Reshaping a minibinder for a vertebrate decapping nuclease

The starting design is a helical binder of 79 residues. Its second and fourth helices lie against the target, a vertebrate decapping nuclease, and its basic tail reaches into an acidic pocket.

Target: PVEVGCFSLDAERRFHADARQLRYYAPPKGGATRVEFDLRDGYSDRYVQRDDNVKERLDHVLRWILPNRYKFALAGSWCLHTDVVTWRGHLTKVACTPYERHEGWLMAVTLLAGTRYMSEMETEEARRQRGTRDARQREMTYWGYKFEQYLCAETPGGIPDPGGVVNTNEAFCTVVRTRLKSHSLVFAGEVDCLSWQRPQQQHSSNYVELKTSRELYTPNQRRNLHRFKLIKWWAQSFLVGVPKIVAGFRDDEGVVRRLQTFETLHIPKMVADDQEAWNGSVCLNFVEAFLTFMKKVVTKDDPKTVYLFSWEPGRDVTYSVHPDSELAFLPDWYVSEMTGASGDRPSPSCSPKPRA

Starting binder: MAKFDEEQFRLFIEEVGRAKDDPELRRLLLRFYRQFGGDKKFRKALKKVIKERLGPDSEDYMSKLDFLTEDYFLDRRKR

Predicted structure:
């Protein structure tokens, strides 16, 4: 994948088309792998949670696309020359489908001006589970963010501030372009930090993903990590070109005591001899096959028509078509600009502007 | 902390009985495990269901459910 831009979401979840929320990887002194990061610290008094009821859909990606569409369009054209626009996480879920045995997914797709926009919808089962979390489960969600606070600094060469506030409104996202066989893709993905070397070096070659996981006390637990977790870690980082994953292994009390670095491209080799595990090529072949199928189905260029693709374990992918639908997810401000209906196209200055 | 009381046990067994195939059963077991996986009575009932419906690998499957539950709650749902 090629990084074509980035954006940031600040402490109040406001969009900025720049790298202001990019953080910098700050490894333990001397490359130490034995640490003592208390993930419980700050949960009760230094935690600002994002509002999970706000359905952002693709909006932040679309906000990046509008001022940057000249990178894709031919002169005098509103066509992005891009088959699919989506989030990295949505592609990750599709990629892991051949090996998923428990949870299905829903993908809403709309064709607008030659480009298909894919946005995941929450399944009924996922919504139910989100609503039934207990106190420990809610705290464990915090632990993932807290781990990043121990290993990220606000400036290159800076020092992490684990006494600070964990604010889950904040995010830094890369925007990448890639081609998977005949499919041209543009997607955004949240990235944790940058292993800083030089200010002008391309960022994507030095991104670092941060993960937490329960410590591996037995061979069975190690096998489960390889078979059931590494596939997602790999797919998530591979799709946006993140070369390294630093995992913190925690005890049952929430203290990380060991760090391990994985190289994204080497993860598939770690399971290559395990017939019960997974194969990265199978994952990518499924993505390609799904996109081919989706493009054959999604043929009506209409922002009000939603094609809803549904998958459950043990079943084939199915779809339904929803014309003039309440499921529509492309906002009017995007549709107007991408079709020229607003009259505010980036064109000669003589174009009329709407009155305030 | 969710408790696996007699009413929850009855519901669990009823839903297990309604599951028509392995994918439906696996989805159900993960749902209950995410809610009640720390409860000793539930874990005992679950082991029996796994053994009877999914075969002799109940300890391996329990370990898998534990990993899937941990991953779900630790996952920041990065887009």
């Amino acid at each position: 994948p090629v990084e074509v831009g980035c954006f940031s979401l600040d402490a109040e979840r406001r969009f900025h088309a720049d790298a202001r929320q990019l953080r910098y990887y700050a490894p333990p002194k001397g490359g130490a792998t034995r640490v003592e990061f208390d993930l419980r610290d700050g949960y009760s008094d230094r935690y600002v949670q994002r509002d999970d009821n706000v359905k952002e859909r693709l909006d932040h990606v679309l906000r990046w696309i509008l001022p940057n569409r000249y990178k894709f369009a031919l002169a005098g054209s509103w066509c992005l020359h891009t088959d699919v626009v989506t989030w990295r996480g949505h592609l990750t879920k599709v990629a892991c489908t051949p090996y998923e045995r428990h949870e299905g997914w829903l993908m809403a797709v709309t064709l607008l001006a030659g480009t298909r926009y894919m946005s995941e919808m929450e399944t009924e089962e996922a919504r139910r589970q989100r609503g039934t979390r207990d106190a420990r489960q809610r705290e464990m969600t915090y632990w993932g963010y807290k781990f990043e606070q121990y290993l990220c600094a606000e400036t290159p060469g800076g020092i992490p501030d684990p006494g600070g506030v964990v604010n889950t409104n904040e995010a830094f996202c890369t925007v990448v372009r890639t081609r998977l066989k005949s499919h041209s893709l543009v997607f955004a993905g949240e990235v944790d930090c940058l292993s800083w070397q030089r200010p002008q070096q391309q960022h994507s070659s030095n991104y670092v993903e941060l993960k937490t996981s329960r410590e591996l006390y037995t061979p069975n637990q190690r096998r489960n990590l390889h078979r059931f977790k590494l596939i997602k870690w790999w797919a998530q980082s591979f799709l946006v070109g993140v070369p390294k994953i630093v995992a913190g292994f925690r005890d049952d009390e929430g203290v990380v005591r060991r760090l391990q670095t994985f190289e994204t491209l080497h993860i598939p080799k770690m399971v290559a001899d395990d017939q019960e595990a997974w194969n990265g090529s199978v994952c990518l072949n499924f993505v390609e096959a799904f996109l081919t199928f989706m493009k054959k189905v999604v043929t009506k260029d209409d922002p009000k028509t939603v094609y809803l693709f549904s998958w459950e374990p043990g079943r084939d992918v199915t779809y339904s078509v929803h014309p003039d639908s309440e499921l529509a997810f492309l906002p009017d401000w995007y549709v107007s600009e991408m079709t020229g209906a607003s009259g505010d196209r980036p064109s000669p200055s003589c174009s009329p502007k709407p009155r305030a | 902390m969710a408790k696996f009381d007699e009413e929850q046990f009855r519901l669990f067994i009823e839903e297990v009985g309604r599951a028509k195939d392995d994918p439906e059963l696996r989805r159900l077991l993960l749902r209950f495990y995410r809610q009640f996986g720390g409860d000793k009575k539930f874990r005992k009932a679950l082991k029996k269901v796994i053994k009877e419906r999914l075969g002799p690998d109940s300890e391996d499957y329990m370990s898998k459910l534990d990993f899937l539950t941990e991953d779900y709650f630790l996952d920041r749902r990065k887009r």

All structures and binding outcomes here are computed, with no experiment behind them. Each variant is made from the best design so far and compared with it. Changed residues are always the binder's, and the partners they touch are the target's.

Glu70 forms a salt bridge with Arg250, and Lys78 with Glu148, Asp192 and Glu209. Can phenylalanine in place of Glu70, with arginine in place of Lys78, be regarded as beneficial?

Prediction: No, it is detrimental. Phe70 rests on Met140 but gives up the salt bridge, and Arg78 loses Glu209. Either loss could be responsible.

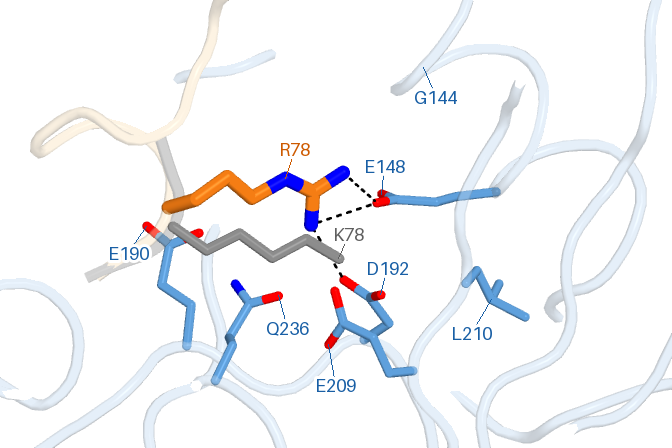
Arginine in place of Lys78 near Glu148, Asp192 and Glu209, with the old side chain gray, the new one orange and the target's residues blue. These views use one predicted model apiece and draw its polar contacts as dashes; the text follows the consensus of the predictions, so the two can differ.

Arg31 pairs with Glu125, while Leu74 lies against Met140 and Trp143. Which way does affinity move with glutamine in place of Arg31 and tryptophan in place of Leu74?

Prediction: Downward. Gln31 touches Glu125 without the charge pairing, and Trp74 only grazes Lys211. The large ring may not fit where leucine sat.

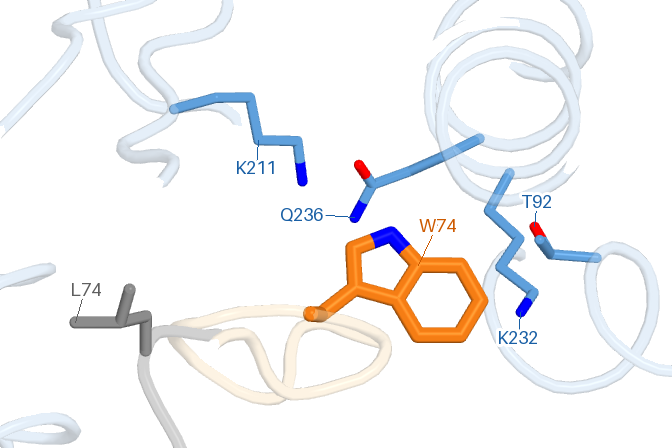
Tryptophan in place of Leu74 near Lys211 and Lys232, with the old binder laid onto the new pose.

Asp21 pairs with Arg315, and Lys64 leans on Phe228. What verdict would you give glutamate in place of Asp21 with glycine in place of Lys64?

Prediction: Strongly unfavourable; binding falls sharply. The binder cannot be placed reliably, so no contacts explain this, though glycine may destabilise the fourth helix.

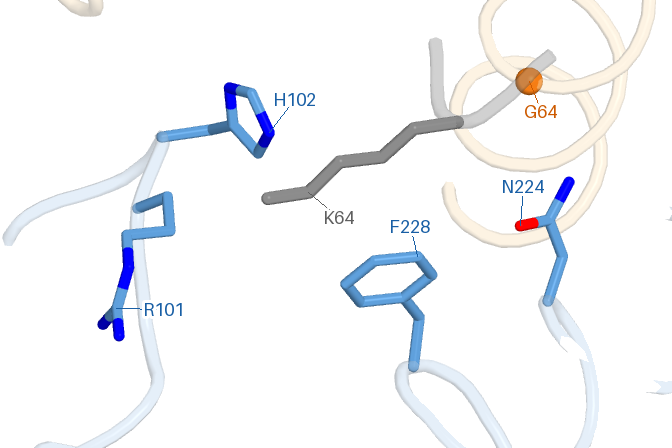
Glycine in place of Lys64, with Arg101, Asn224 and Phe228.

Arg26 only brushes Arg101 and His102, while Asp66 pairs with Arg214. Do glutamate in place of Arg26 and glutamine in place of Asp66 affect binding?

Prediction: They seem to: binding improves. Glu26 settles against His102, although Gln66 hardly reaches Arg214 or Asp252. Removing like charges near the target's Arg101 and Asp252 may help. Both changes are kept.

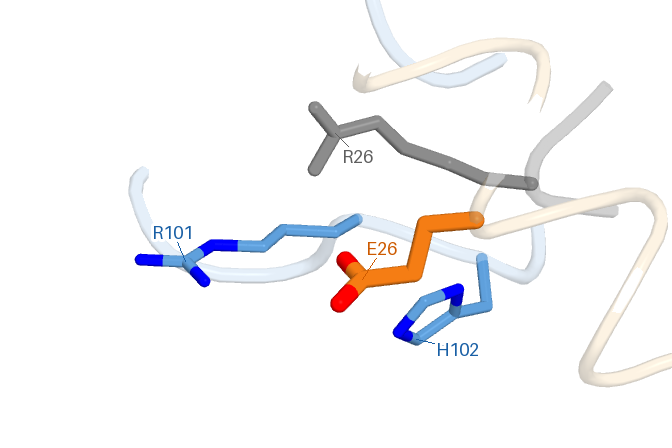
Glutamate in place of Arg26, beside Arg101 and His102.

Arg31 now just grazes Glu125, as Leu74 does Met140 and Thr212. With glutamine in place of Arg31 and arginine in place of Leu74, does the binder hold on any differently?

Prediction: Yes, its grip weakens. Gln31 touches Glu125 and Arg74 reaches Tyr145 and Glu148, but the binder's Arg34 loses its salt bridge to Glu103. Both variants at position 74 include Gln31, so the blame cannot be separated.

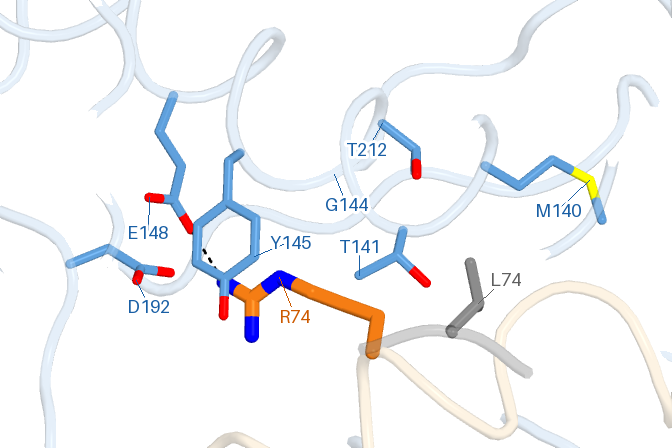
Arginine in place of Leu74, with Met140, Tyr145 and Glu148.

Gln35 has no lasting partner, and Phe67 sits against Asn224, Leu225 and Lys229. Does arginine in place of Gln35, with aspartate in place of Phe67, reduce binding?

Prediction: No, it increases it. Arg35 stays free, while Asp67 pairs with Arg214, which also gains hydrogen bonds from the binder's Ser63. An acid probably suits this basic patch, though the changes are not tested apart. Both are carried forward.

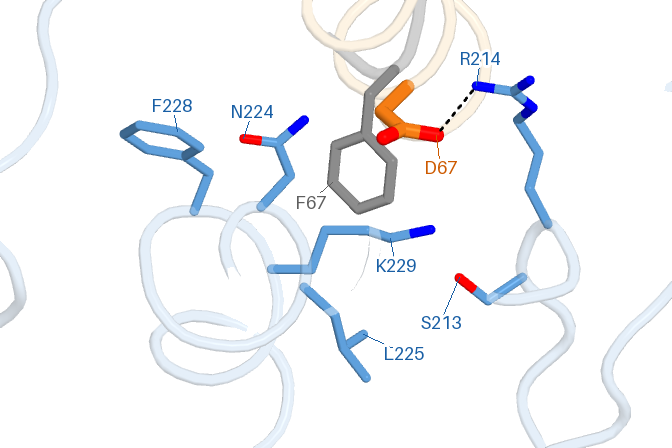
Aspartate in place of Phe67, with Arg214, Asn224 and Lys229.

Glu26 hydrogen-bonds to His102, and Arg76, in this model, pairs with Glu122. Is it beneficial to put glycine in place of Glu26 and lysine in place of Arg76?

Prediction: No, it is detrimental. Gly26 scarcely meets His102. Lys76 finds Glu148 and Asp192, but the binder's Lys78 loses Glu148 and its Asp71 loses Lys229 and Lys232, perhaps outweighing the gain.

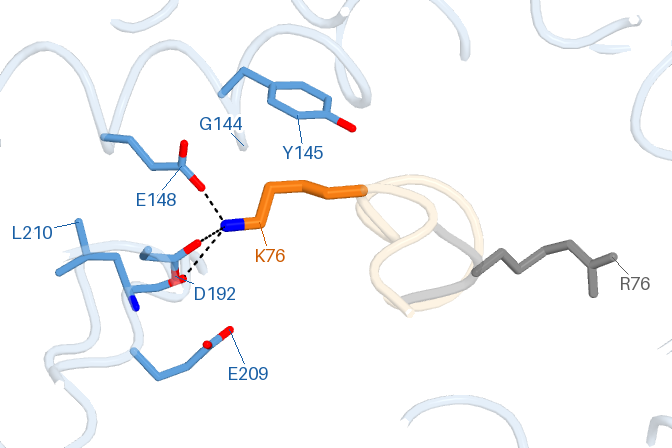
Lysine in place of Arg76 near Tyr145, Glu148 and Asp192, with the old binder laid onto the new pose.

Leu74 currently rests on Met140. Which direction does affinity take with valine in place of Leu74?

Prediction: Nowhere; it stays about the same. Valine keeps that contact, so leucine's extra length apparently adds little.

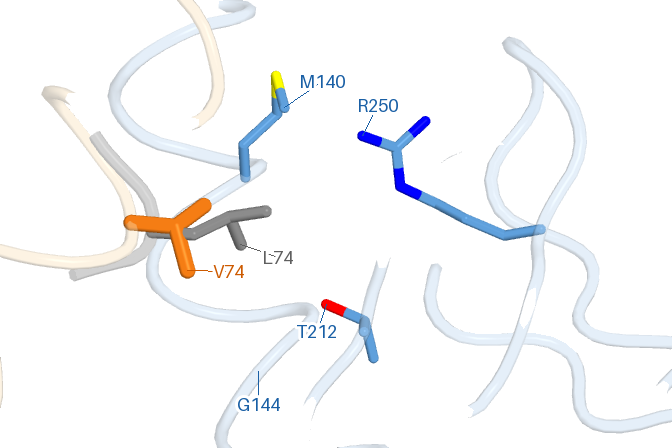
Valine in place of Leu74, with Met140, Thr212 and Arg250.

Leu68 lightly touches His102 and Phe228, while Arg79 pairs with Glu56 and lies on Trp87. What is your verdict on arginine in place of Leu68 with leucine in place of Arg79?

Prediction: Unfavourable; binding goes down. Arg68 lies against Phe228. Leu79 keeps Trp87 but loses Glu56 and a backbone bond to Glu190, plausibly loosening the tail.

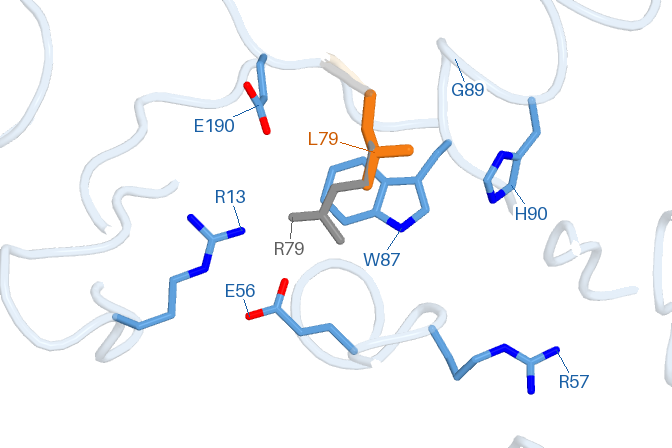
Leucine in place of Arg79, with Glu56, Trp87 and Glu190.

Consider again Leu74, resting on Met140. Does glutamate in place of Leu74 affect binding?

Prediction: It seems to: binding improves. Glu74 still touches Met140 and adds a hydrogen bond to Thr212 and a salt bridge to Arg250. It probably succeeds by reaching polar partners that leucine and valine cannot use. This change is kept.

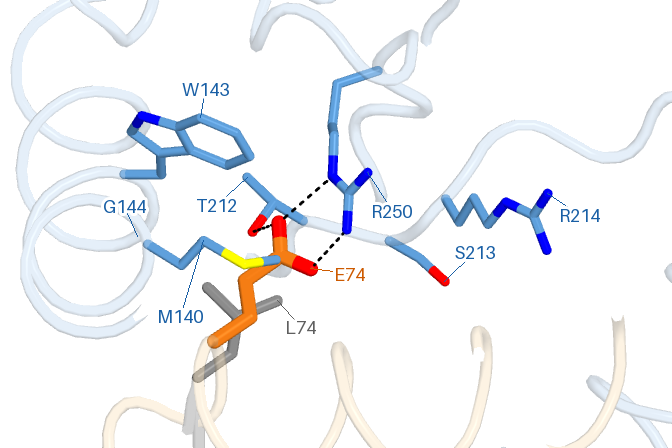
Glutamate in place of Leu74, with Met140, Thr212 and Arg250.

Gly38 has no regular partner, and Lys64 lies on Asn224 and Phe228, close to the like-charged Arg101. With asparagine in place of Gly38 and leucine in place of Lys64, is the hold any different?

Prediction: Not really; much as before. Asn38 stays free, and Leu64 covers the same surface as lysine. Neither is adopted.

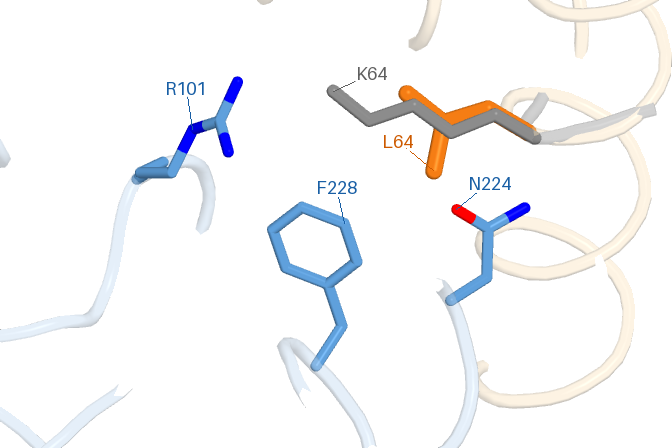
Leucine in place of Lys64, with Arg101, Asn224 and Phe228.

Arg31 skims Glu125, and Asp75 makes no consistent contact. Does isoleucine in place of Arg31, with asparagine in place of Asp75, reduce binding?

Prediction: Yes, it reduces it. Ile31 remains peripheral and Asn75 bonds to the backbone of Thr212, but the binder's Arg34 and Asp71 lose salt bridges to Glu103 and Lys229. A new bond may not repay disturbances elsewhere.

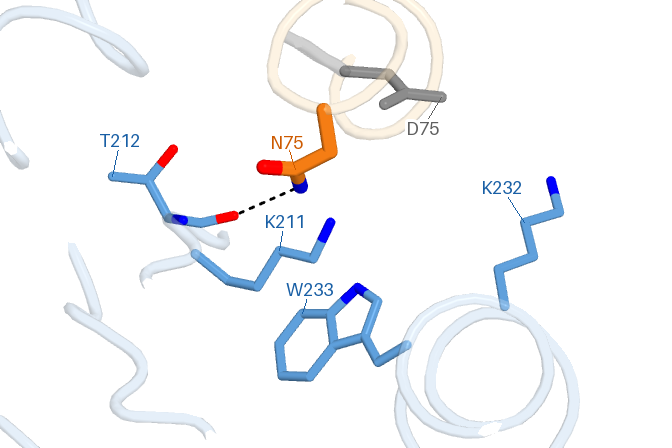
Asparagine in place of Asp75, with Lys211, Thr212 and Lys232.

Glu70 pairs with Arg136 and Arg250, while Phe73 lies against Arg133 and Gln137. Can lysine in place of Glu70, with methionine in place of Phe73, be called beneficial?

Prediction: No, it is severely detrimental. Met73 keeps those neighbours but loses a backbone bond to Thr141. Lys70 pairs with Asp252 yet faces Arg214 and Arg250, making repulsion a likely contributor.

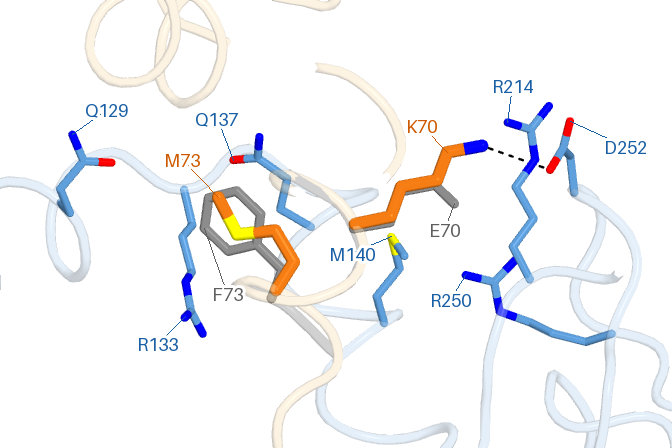
Lysine in place of Glu70 and methionine in place of Phe73, with Arg133, Gln137, Arg214, Arg250 and Asp252.

Gln66 now hydrogen-bonds to Arg214 and Asp252, while Asp75 has no fixed partner. Where does affinity go with glutamate in place of Gln66 and asparagine in place of Asp75?

Prediction: Steeply downward. Glu66 pairs with Arg214 but loses Asp252, and the binder's Ser63 lets go of Arg214. Asn75 again bonds to Thr212 and may share the blame. An amide probably fits between opposite charges better than an acid.

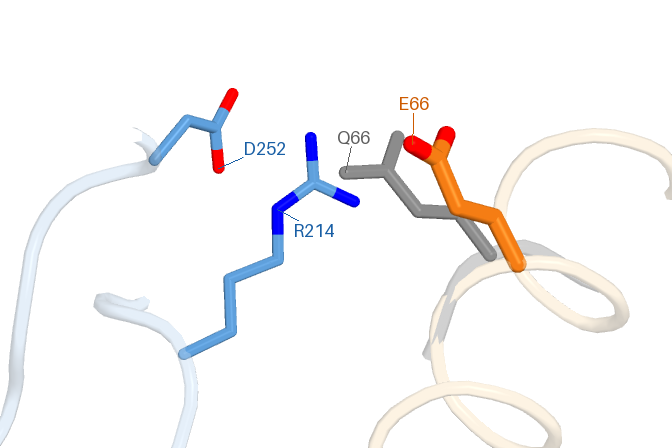
Glutamate in place of Gln66, with Arg214 and Asp252.

Arg27 lies along Arg101 and His102, and Arg76 pairs with Glu148, Glu190 and Asp192. How would you judge phenylalanine in place of Arg27 with lysine in place of Arg76?

Prediction: Unfavourable; binding drops. Phe27 keeps only His102, and Lys76 loses Glu190. Arginine's broader charged head may span the pocket better, though lysine is never tried alone here.

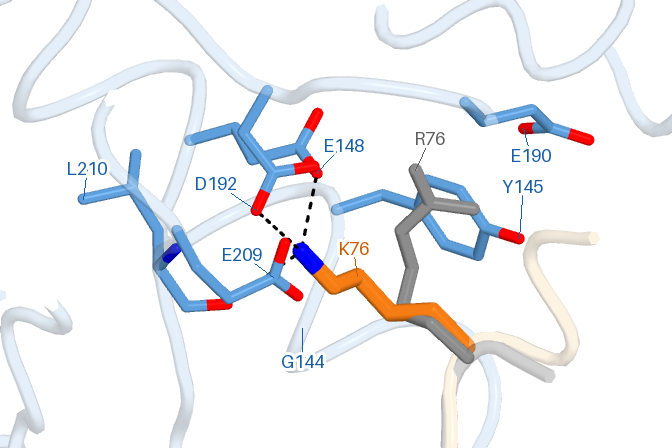
Lysine in place of Arg76, with Glu148, Glu190 and Asp192.

Lys64 still rests on Asn224 and Phe228. Does leucine in place of Lys64, by itself, affect binding?

Prediction: It doesn't appear to. Leucine keeps that packing, and the binder's Glu26 pairs with Arg101 without evident benefit. The carbon chain probably matters more here than the charge.

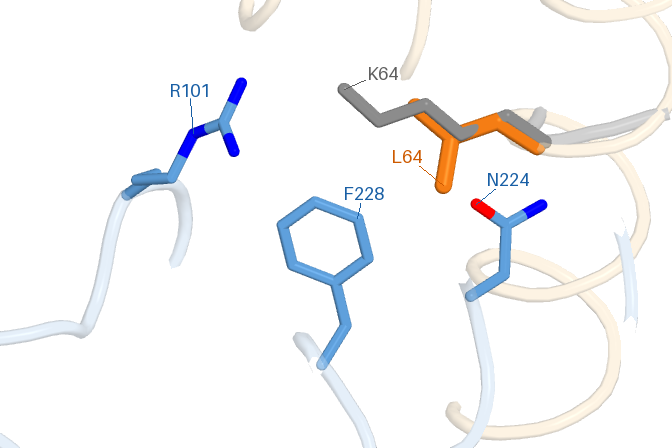
Leucine in place of Lys64, beside Asn224 and Phe228.

Arg31 still only skims Glu125. With just isoleucine in place of Arg31, does the binder hold on differently?

Prediction: Not really; about the same. Ile31 is equally peripheral, which points to Asn75 as the cause of the decline when they were combined.

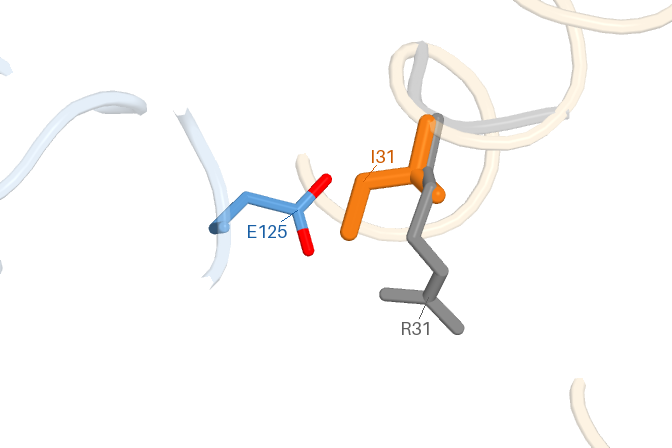
Isoleucine in place of Arg31, beside Glu125.

The best design overall carries Glu26, Arg35, Gln66, Asp67 and Glu74. It is predicted to bind far better than the start, with a confidently modelled interface.

Final binder: MAKFDEEQFRLFIEEVGRAKDDPELERLLLRFYRRFGGDKKFRKALKKVIKERLGPDSEDYMSKLQDLTEDYFEDRRKR

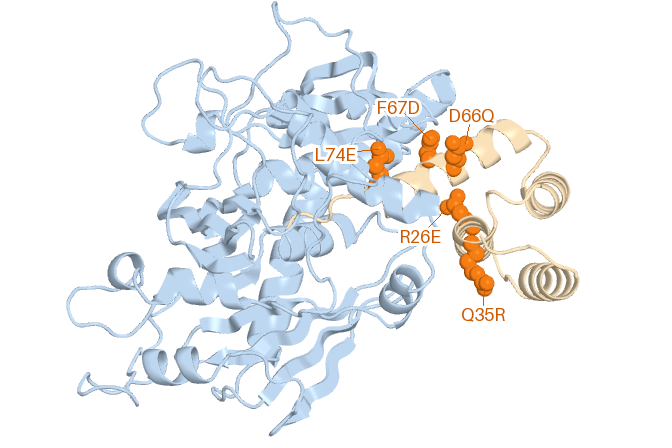
The final complex, with the target pale blue, the binder pale orange and side chains that differ from the start as orange spheres.

What does this target want? The predictions favour acids at binder positions 67, 70 and 74, facing the target's Arg214, Arg136 and Arg250, and a neutral amide at 66 between Arg214 and Asp252. They favour a basic tail, with Arg76 and Lys78 in the acidic pocket around Glu148 and Asp192, and Arg79 reaching Glu56. On the second helix, Glu26 and Arg27 meet the target's His102, and Arg34 pairs with its Glu103. Binder position 64 accepts lysine or leucine, and 31 tolerates isoleucine.

The predictions argue against glycine at 26 or 64, lysine or phenylalanine at 70, tryptophan or arginine at 74, asparagine at 75 and altering the tail's basic residues. Most of these warnings come from paired changes, so the support for Glu74, tested alone, is the firmest lesson.